User: The target is a methylated-DNA-[protein]-cysteine S-methyltransferase DNA binding domain-containing protein from Gammaproteobacteria, or possibly one domain of it.

Target sequence: MNPEFREAVYQIIAAIPPGKVSSYGAVARQAGFPHHARFVGRLMSQLPEDTRLPWHRVLRSDRHIALVGTPAGQIQIQRLRDENIPVINDRVPKPYFLVPQ

Starting nanobody: ELQLVESGGGLVQAGGSLTVSCAASGRTISGLVMGWSRQAPGKERELVAGIMGNGSTYYADTVKGRFTISRDNAKNTLYLQMNSLKPEDTAMYYCAAAAYDDDGDPRTYWGQGTQVTVSG

The two are predicted to dock like this:
């Protein structure tokens, strides 16, 4: 894994504010590697259980919770709801997405 | 593409035991985050048991001590052993696995479910 990409991904995810979400693809584009969405997902899957990184704020580009039906998905939905972000039919509404420039 | 097929459901009397299976194909399940969810009529689907990539397990409070999730990597199959079954365990049981799709985003793959009916 490219260390420059990994560090950029962590910084971008850490900067997602409470009450907003982003996508794997948007994080990859913002990190300067627009074709590396799956490496964002892989990096996030390697995070320690006690991480302070707000991984729950990263969704699929179609706005779905990626891991519904697993313990990680259940945690993600609960954390989003604790931040007053609605999850409806496993999706987050468009107004909650951060649109980076 | 990962495909999941559940089997082993059926009718069982209260207090009985049943094992449901989830056979995976197209991809190895070793190291995947997986789970069993159930949906009873008129209710939302709920996660009842899960297994993490490192083998750590999760159980809903309503099934703790009665249900056991396990994975057989050689058979590429996930299991749910259900003991001390109650009528309220009656539901369609679904297997799920988290994996990357062809575009590289993670997503959940679901089976079609197997019916478990517990009569009192």

Where does the nanobody sit?

Model: It covers the target's loop from Ala66 to Thr70, the helix beginning at Pro71, and a neighbouring surface around Tyr24, Gly41 and Arg60. All structures and binding effects here, however plausible, are computed rather than measured. Numbering runs sequentially along each chain, not by an antibody scheme.

User: The first round puts aspartate in place of Ala96, a CDR3 residue resting against the target's Gly69. Is that expected to enhance or reduce affinity?

Model: It is expected to reduce it greatly, and no reliable binding pose emerges. A charged group probably cannot give up its water to sit so close to the target's backbone. The starting design remains the current lead.

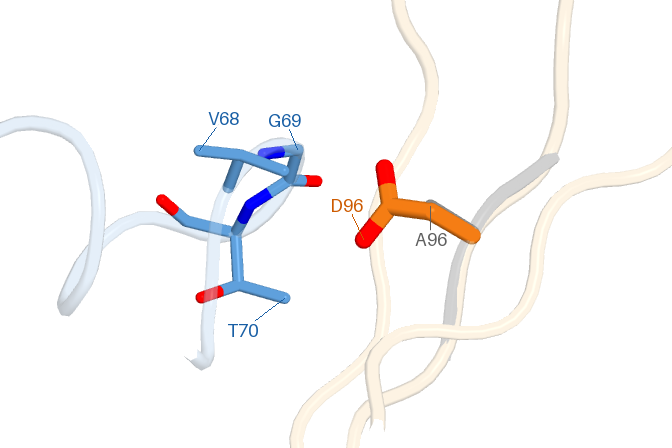
Aspartate in place of Ala96, overlaid on the earlier pose, with the old side chain gray, the new one orange and target Val68, Gly69 and Thr70 blue. Only one of the repeated predictions is pictured each time, with dashes for its possible hydrogen bonds; the text goes by what most predictions agree on, which may be fewer bonds.

User: Gly35 in CDR1 only grazes the target's Gly69. Can you tell me whether leucine in its place makes a weaker binder?

Model: Yes, a far weaker one is predicted, with no dependable placement on the target. Glycine has no side chain, and there may be no room for one here.

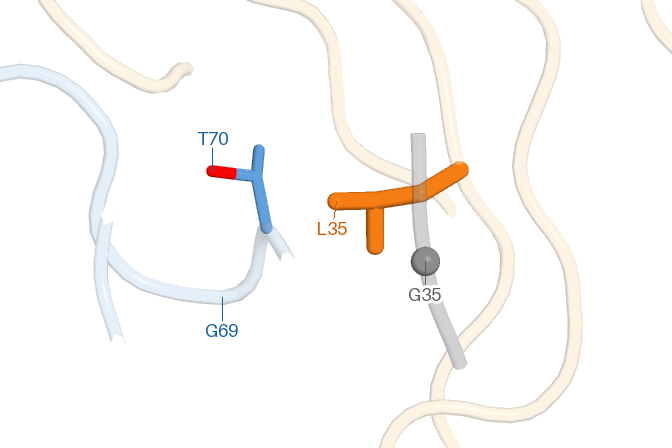
Leucine in place of Gly35, with target Gly69 and Thr70.

User: In CDR3, Asp101 forms a salt bridge with the target's Arg60, while Pro106 lies against Tyr24 and Ala66 and hydrogen-bonds to Arg60 through its own backbone. With glutamate in place of Asp101 and phenylalanine in place of Pro106, is the binder stronger or weaker than the current lead?

Model: Much weaker, by prediction, and its pose is uncertain. A longer acid could misalign the salt bridge, or losing proline could loosen the loop, but this round cannot separate the substitutions.

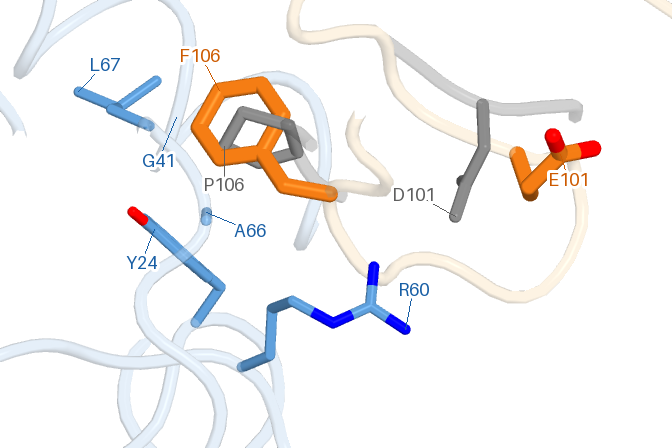
Glutamate in place of Asp101 and phenylalanine in place of Pro106, with target Tyr24, Arg60 and Ala66.

User: Thr108 in CDR3 pairs backbone to backbone with the target's Ala66, while its side chain touches Val68 and hydrogen-bonds to the backbones of both. Would isoleucine in its place bind more weakly or more strongly?

Model: Far more weakly, most likely, and the prediction settles on no clear pose. Isoleucine keeps the branching but lacks the hydroxyl, which suggests that this stretch of target backbone needs a polar partner.

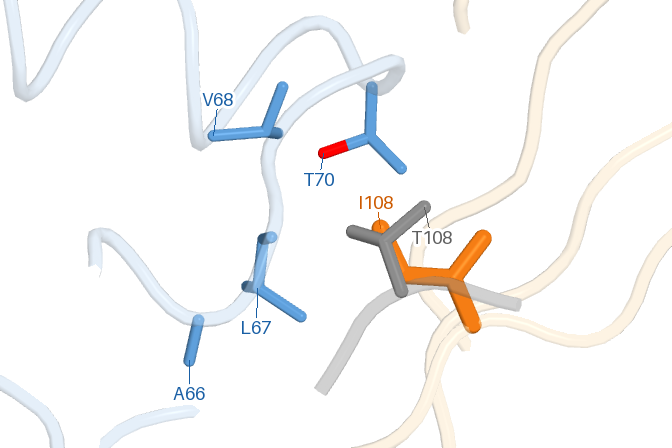
Isoleucine in place of Thr108, with target Ala66, Leu67 and Val68.

User: Ala98 in CDR3 sits against the target's Leu67. With serine in its place, does the binder hold more tightly than the current lead?

Model: No, predicted binding is much weaker, with no trustworthy pose. Serine's hydroxyl is probably costly to bury against a nonpolar leucine.

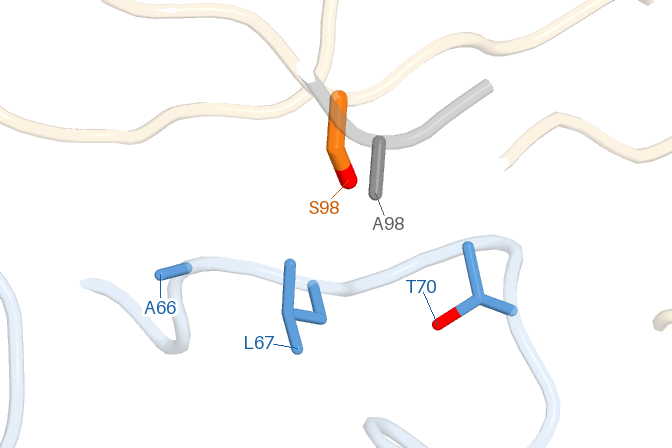
Serine in place of Ala98, with target Ala66, Leu67 and Thr70.

User: Is alanine in place of the binder's Gly35, at the edge of target Gly69, expected to raise or lower affinity?

Model: It is expected to lower it sharply, again without a convincing pose. Since even a methyl group is poorly tolerated, the position seems to need glycine's small size or its backbone freedom.

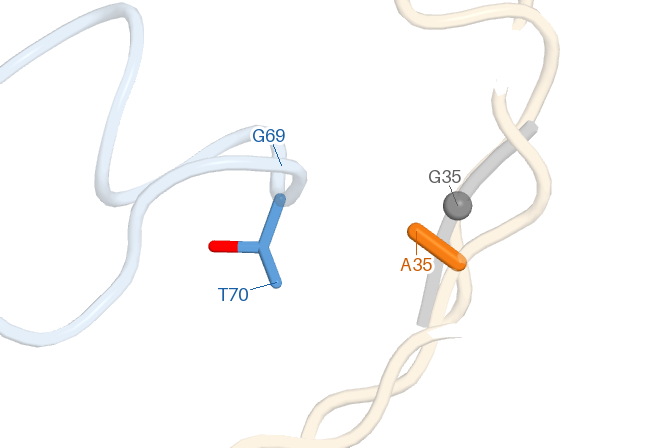
Alanine in place of Gly35, with target Gly69 and Thr70.

User: Tyr100 in CDR3 leans on the target's Gly41 and Arg42 and hydrogen-bonds to their backbones. I wonder whether histidine in its place weakens the binder.

Model: Yes, it is modelled as weaker. Histidine touches the target's Arg38 instead, perhaps because its shorter side chain cannot reach the backbone groups that tyrosine does.

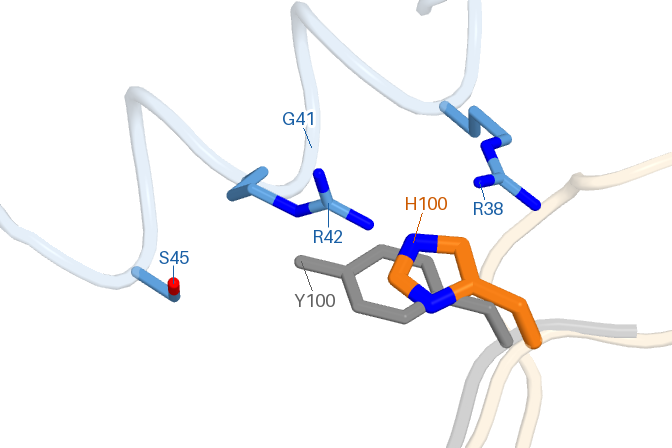
Histidine in place of Tyr100, with target Arg38, Gly41 and Arg42.

User: Met52 in CDR2 contacts the target's Pro71, and Asp105 in CDR3 contacts its Tyr24. Is a variant with phenylalanine in place of Met52 and glutamate in place of Asp105 stronger or weaker than the current lead?

Model: Stronger, as predicted here, so both substitutions are carried forward. Phe52 stays on Pro71. Glu105 keeps Tyr24, reaches the target's Arg60 and hydrogen-bonds to the side chain and backbone of Ser61, although the binder's Tyr100 no longer rests on Gly41. Glutamate's extra reach and an aromatic ring against proline could each help, but neither is tested alone.

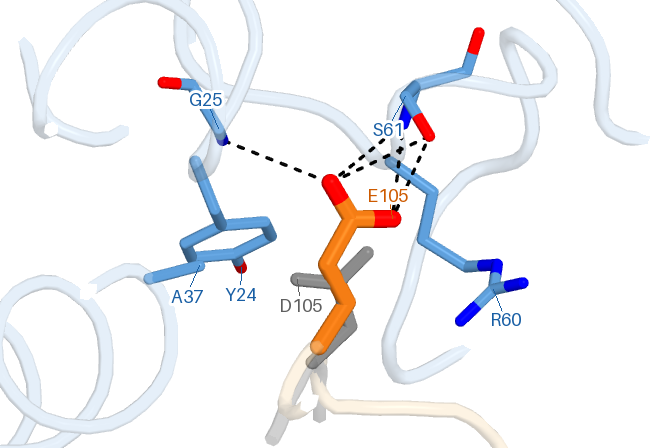
Glutamate in place of Asp105, with target Tyr24, Arg60 and Ser61.

User: Would tryptophan in place of the binder's Pro106, which meets target Tyr24, Ala66 and Arg60, bind more weakly or more strongly than this new lead?

Model: More weakly, the prediction suggests. Tryptophan keeps those contacts and adds the target's Ser45 and Leu67. Elsewhere, the binder's Tyr100 settles against Gly41 and Arg42, while Glu105 loses its packing against Arg60. The added contact may not repay the loss of proline's rigid ring, which restrains the loop.

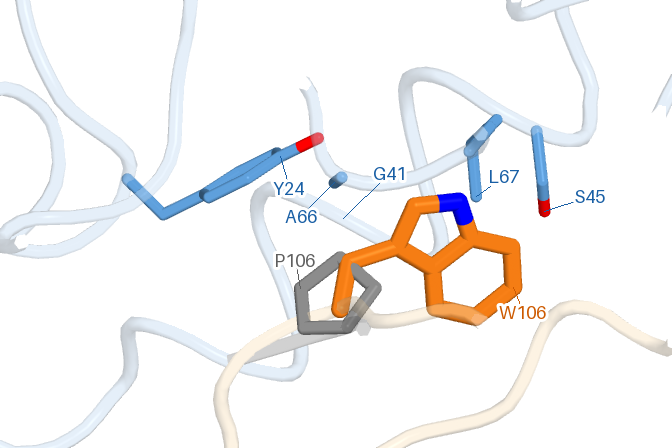
Tryptophan in place of Pro106, with target Tyr24, Ser45, Ala66 and Leu67.

User: With glutamate in place of Gly35, which skims target Gly69, does the nanobody bind more tightly than the current lead?

Model: No, computed binding is far weaker, and the pose is unresolved. As with leucine and alanine, crowding is a likely cause, here perhaps compounded by burying a charge.

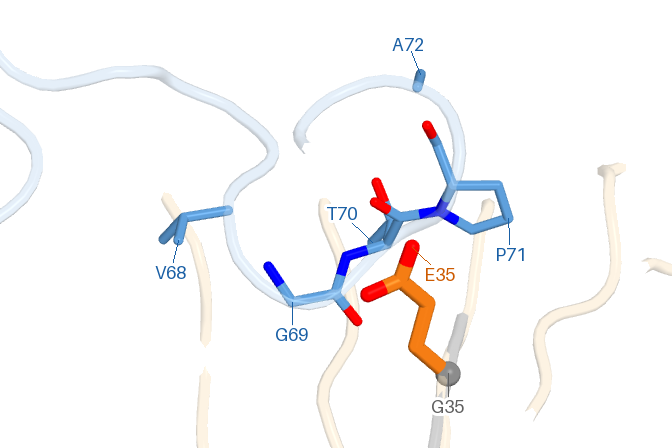
Glutamate in place of Gly35, overlaid on the earlier pose, with target Gly69, Thr70 and Pro71.

User: Asp102 in CDR3 has no lasting contact with the target. Is glycine in its place expected to enhance or reduce affinity?

Model: It is expected to enhance it, and the substitution joins the current lead. Glycine makes no lasting contact either, so contacts do not explain the gain. It might ease a turn in the loop or remove an unhelpful charge.

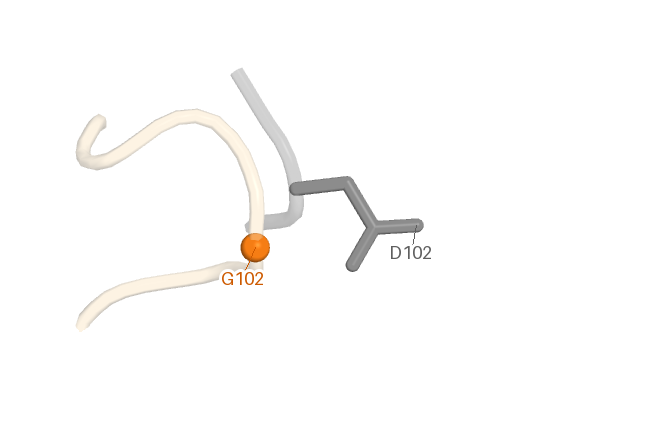
Glycine in place of Asp102, with no target residue near enough to draw.

User: Gly50 in CDR2 just brushes the target's Pro71. Could you tell me if glutamate in its place makes a weaker binder?

Model: Yes, much weaker in the prediction, with no credible pose. A long, charged side chain probably intrudes on the space that Pro71 occupies.

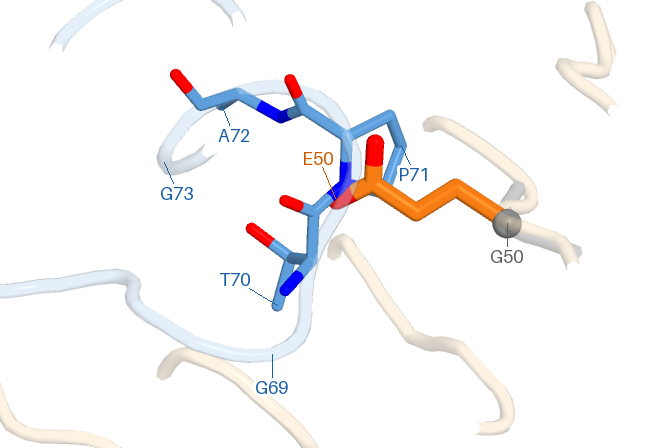
Glutamate in place of Gly50, overlaid on the earlier pose, with target Thr70, Pro71 and Ala72.

User: With leucine in place of that same Gly50, beside target Pro71, is the binder stronger or weaker than the current lead?

Model: It is predicted to be far weaker, and again cannot be placed reliably. A nonpolar side chain fares as poorly as a charged one, which points to bulk as the problem.

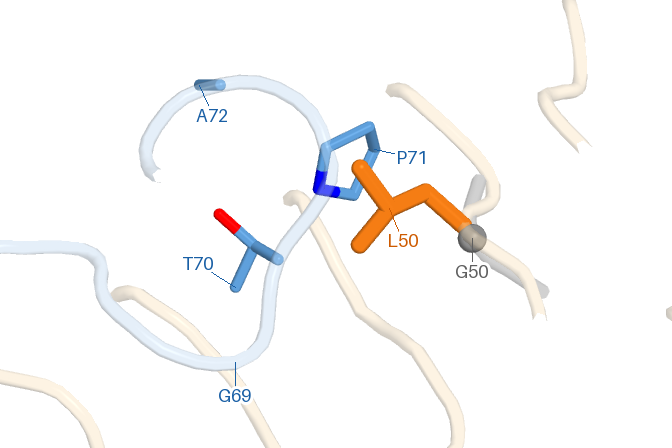
Leucine in place of Gly50, overlaid on the earlier pose, with target Thr70, Pro71 and Ala72.

User: Would asparagine in place of the binder's Thr108, the hydrogen-bonding partner of target Ala66 and Val68, weaken or strengthen binding?

Model: Probably neither. Predicted binding is roughly equal, so the current lead keeps threonine. Asparagine retains the backbone pairing with Ala66 and the hydrogen bond to Val68's backbone, while its packing shifts from Val68 to Ala66. Set beside isoleucine, this suggests that hydrogen bonding matters more here than exact shape.

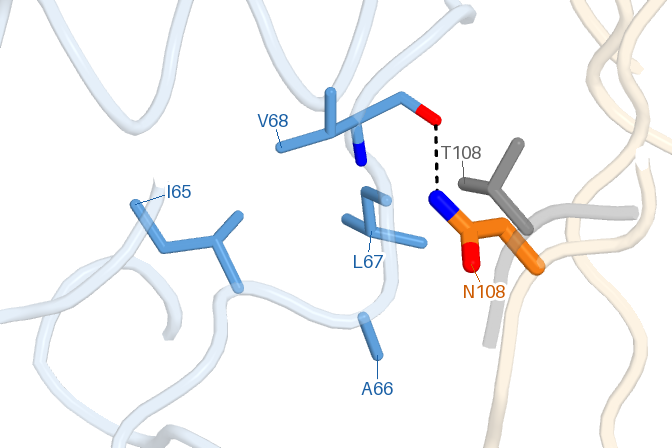
Asparagine in place of Thr108, with target Ala66, Leu67 and Val68.

User: With leucine in place of Ala96, which lies against target Gly69, does the nanobody bind more tightly than the current lead?

Model: No, modelled binding is much weaker. Leucine only skims Gly69 and Thr70, and the binder's Val33, Leu47 and Phe52 lose touch with target Thr70, Gln74 and Pro71, respectively. The larger side chain seems to prop the surfaces apart, so size may also account for the aspartate result.

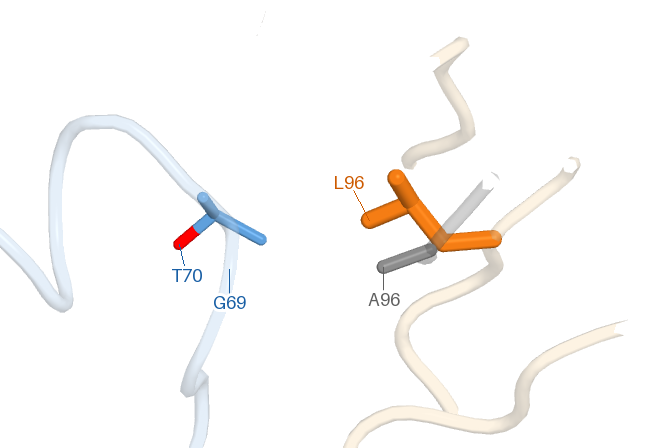
Leucine in place of Ala96, with target Gly69 and Thr70.

User: Ala99 in CDR3 makes no persistent target contact. Is valine in its place expected to increase or decrease affinity?

Model: It is expected to increase it, and valine is kept, though it makes no persistent contact itself. The backbone of the binder's Glu105 gains a hydrogen bond to target Arg60, and Tyr100 trades its hydrogen bond to Arg42 for contact with Ser45. The binder's Pro106 and Arg107 stop packing against Ala66 and Arg60, respectively. Branched valine may steady the loop, but most of these shifts also accompany asparagine in place of Thr108, so they explain the gain only partly.

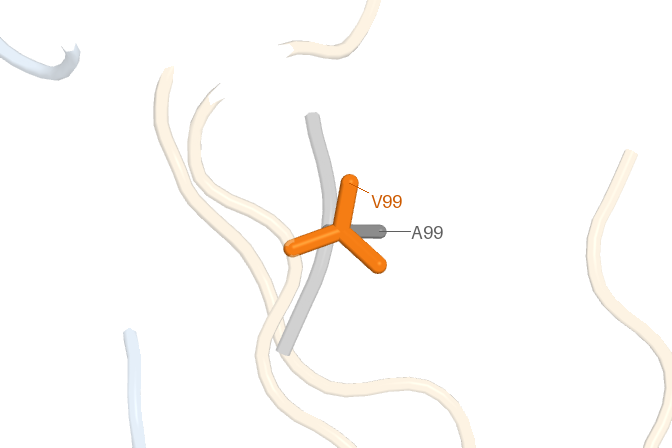
Valine in place of Ala99, with no target residue near enough to draw.

User: Which design ranks highest overall?

Model: The one with phenylalanine in place of Met52, valine in place of Ala99, glycine in place of Asp102 and glutamate in place of Asp105. It is predicted to bind far better than the starting design, with a confidently modelled interface.

Its sequence: ELQLVESGGGLVQAGGSLTVSCAASGRTISGLVMGWSRQAPGKERELVAGIFGNGSTYYADTVKGRFTISRDNAKNTLYLQMNSLKPEDTAMYYCAAAVYDGDGEPRTYWGQGTQVTVSG

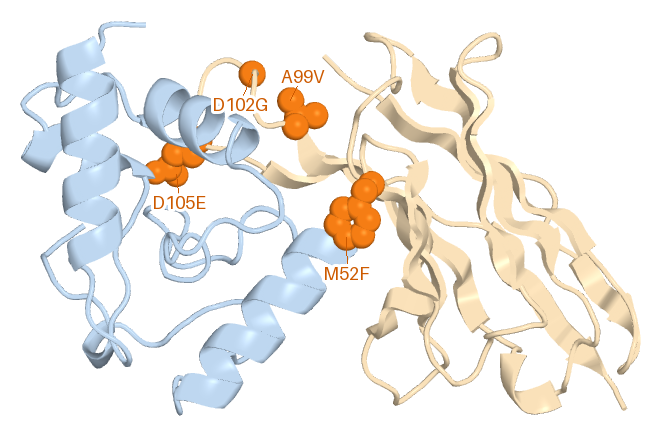
The whole final complex, with the target pale blue, the binder pale orange and the side chains that differ from the start as orange spheres.

User: What does this target want from a binder?

Model: The predictions favor a close, largely nonpolar fit around the target's Leu67 to Pro71. Small binder residues appear to make the room: glycine at 35 and 50, and alanine at 96 and 98. Around them, Val33, Leu47, Phe52 and Tyr58 enclose the target's Pro71, and Trp110 covers Val68 and Gly69. Framework Arg45 adds a salt bridge to target Asp90.

In CDR3, they favor threonine or asparagine at 108 to hydrogen-bond with the target's backbone, proline at 106 against Tyr24, and tyrosine at 100 against Ser45 and Leu67. Glutamate at 105, reaching Arg60 and Ser61, is favored together with phenylalanine at 52. Valine at 99 and glycine at 102 seem to help indirectly.

They argue against adding bulk at 35, 50 or 96, placing a hydroxyl at 98, removing the polar group at 108, shortening Tyr100 to histidine, or exchanging Pro106 for a large aromatic residue, even one that touches more of the target.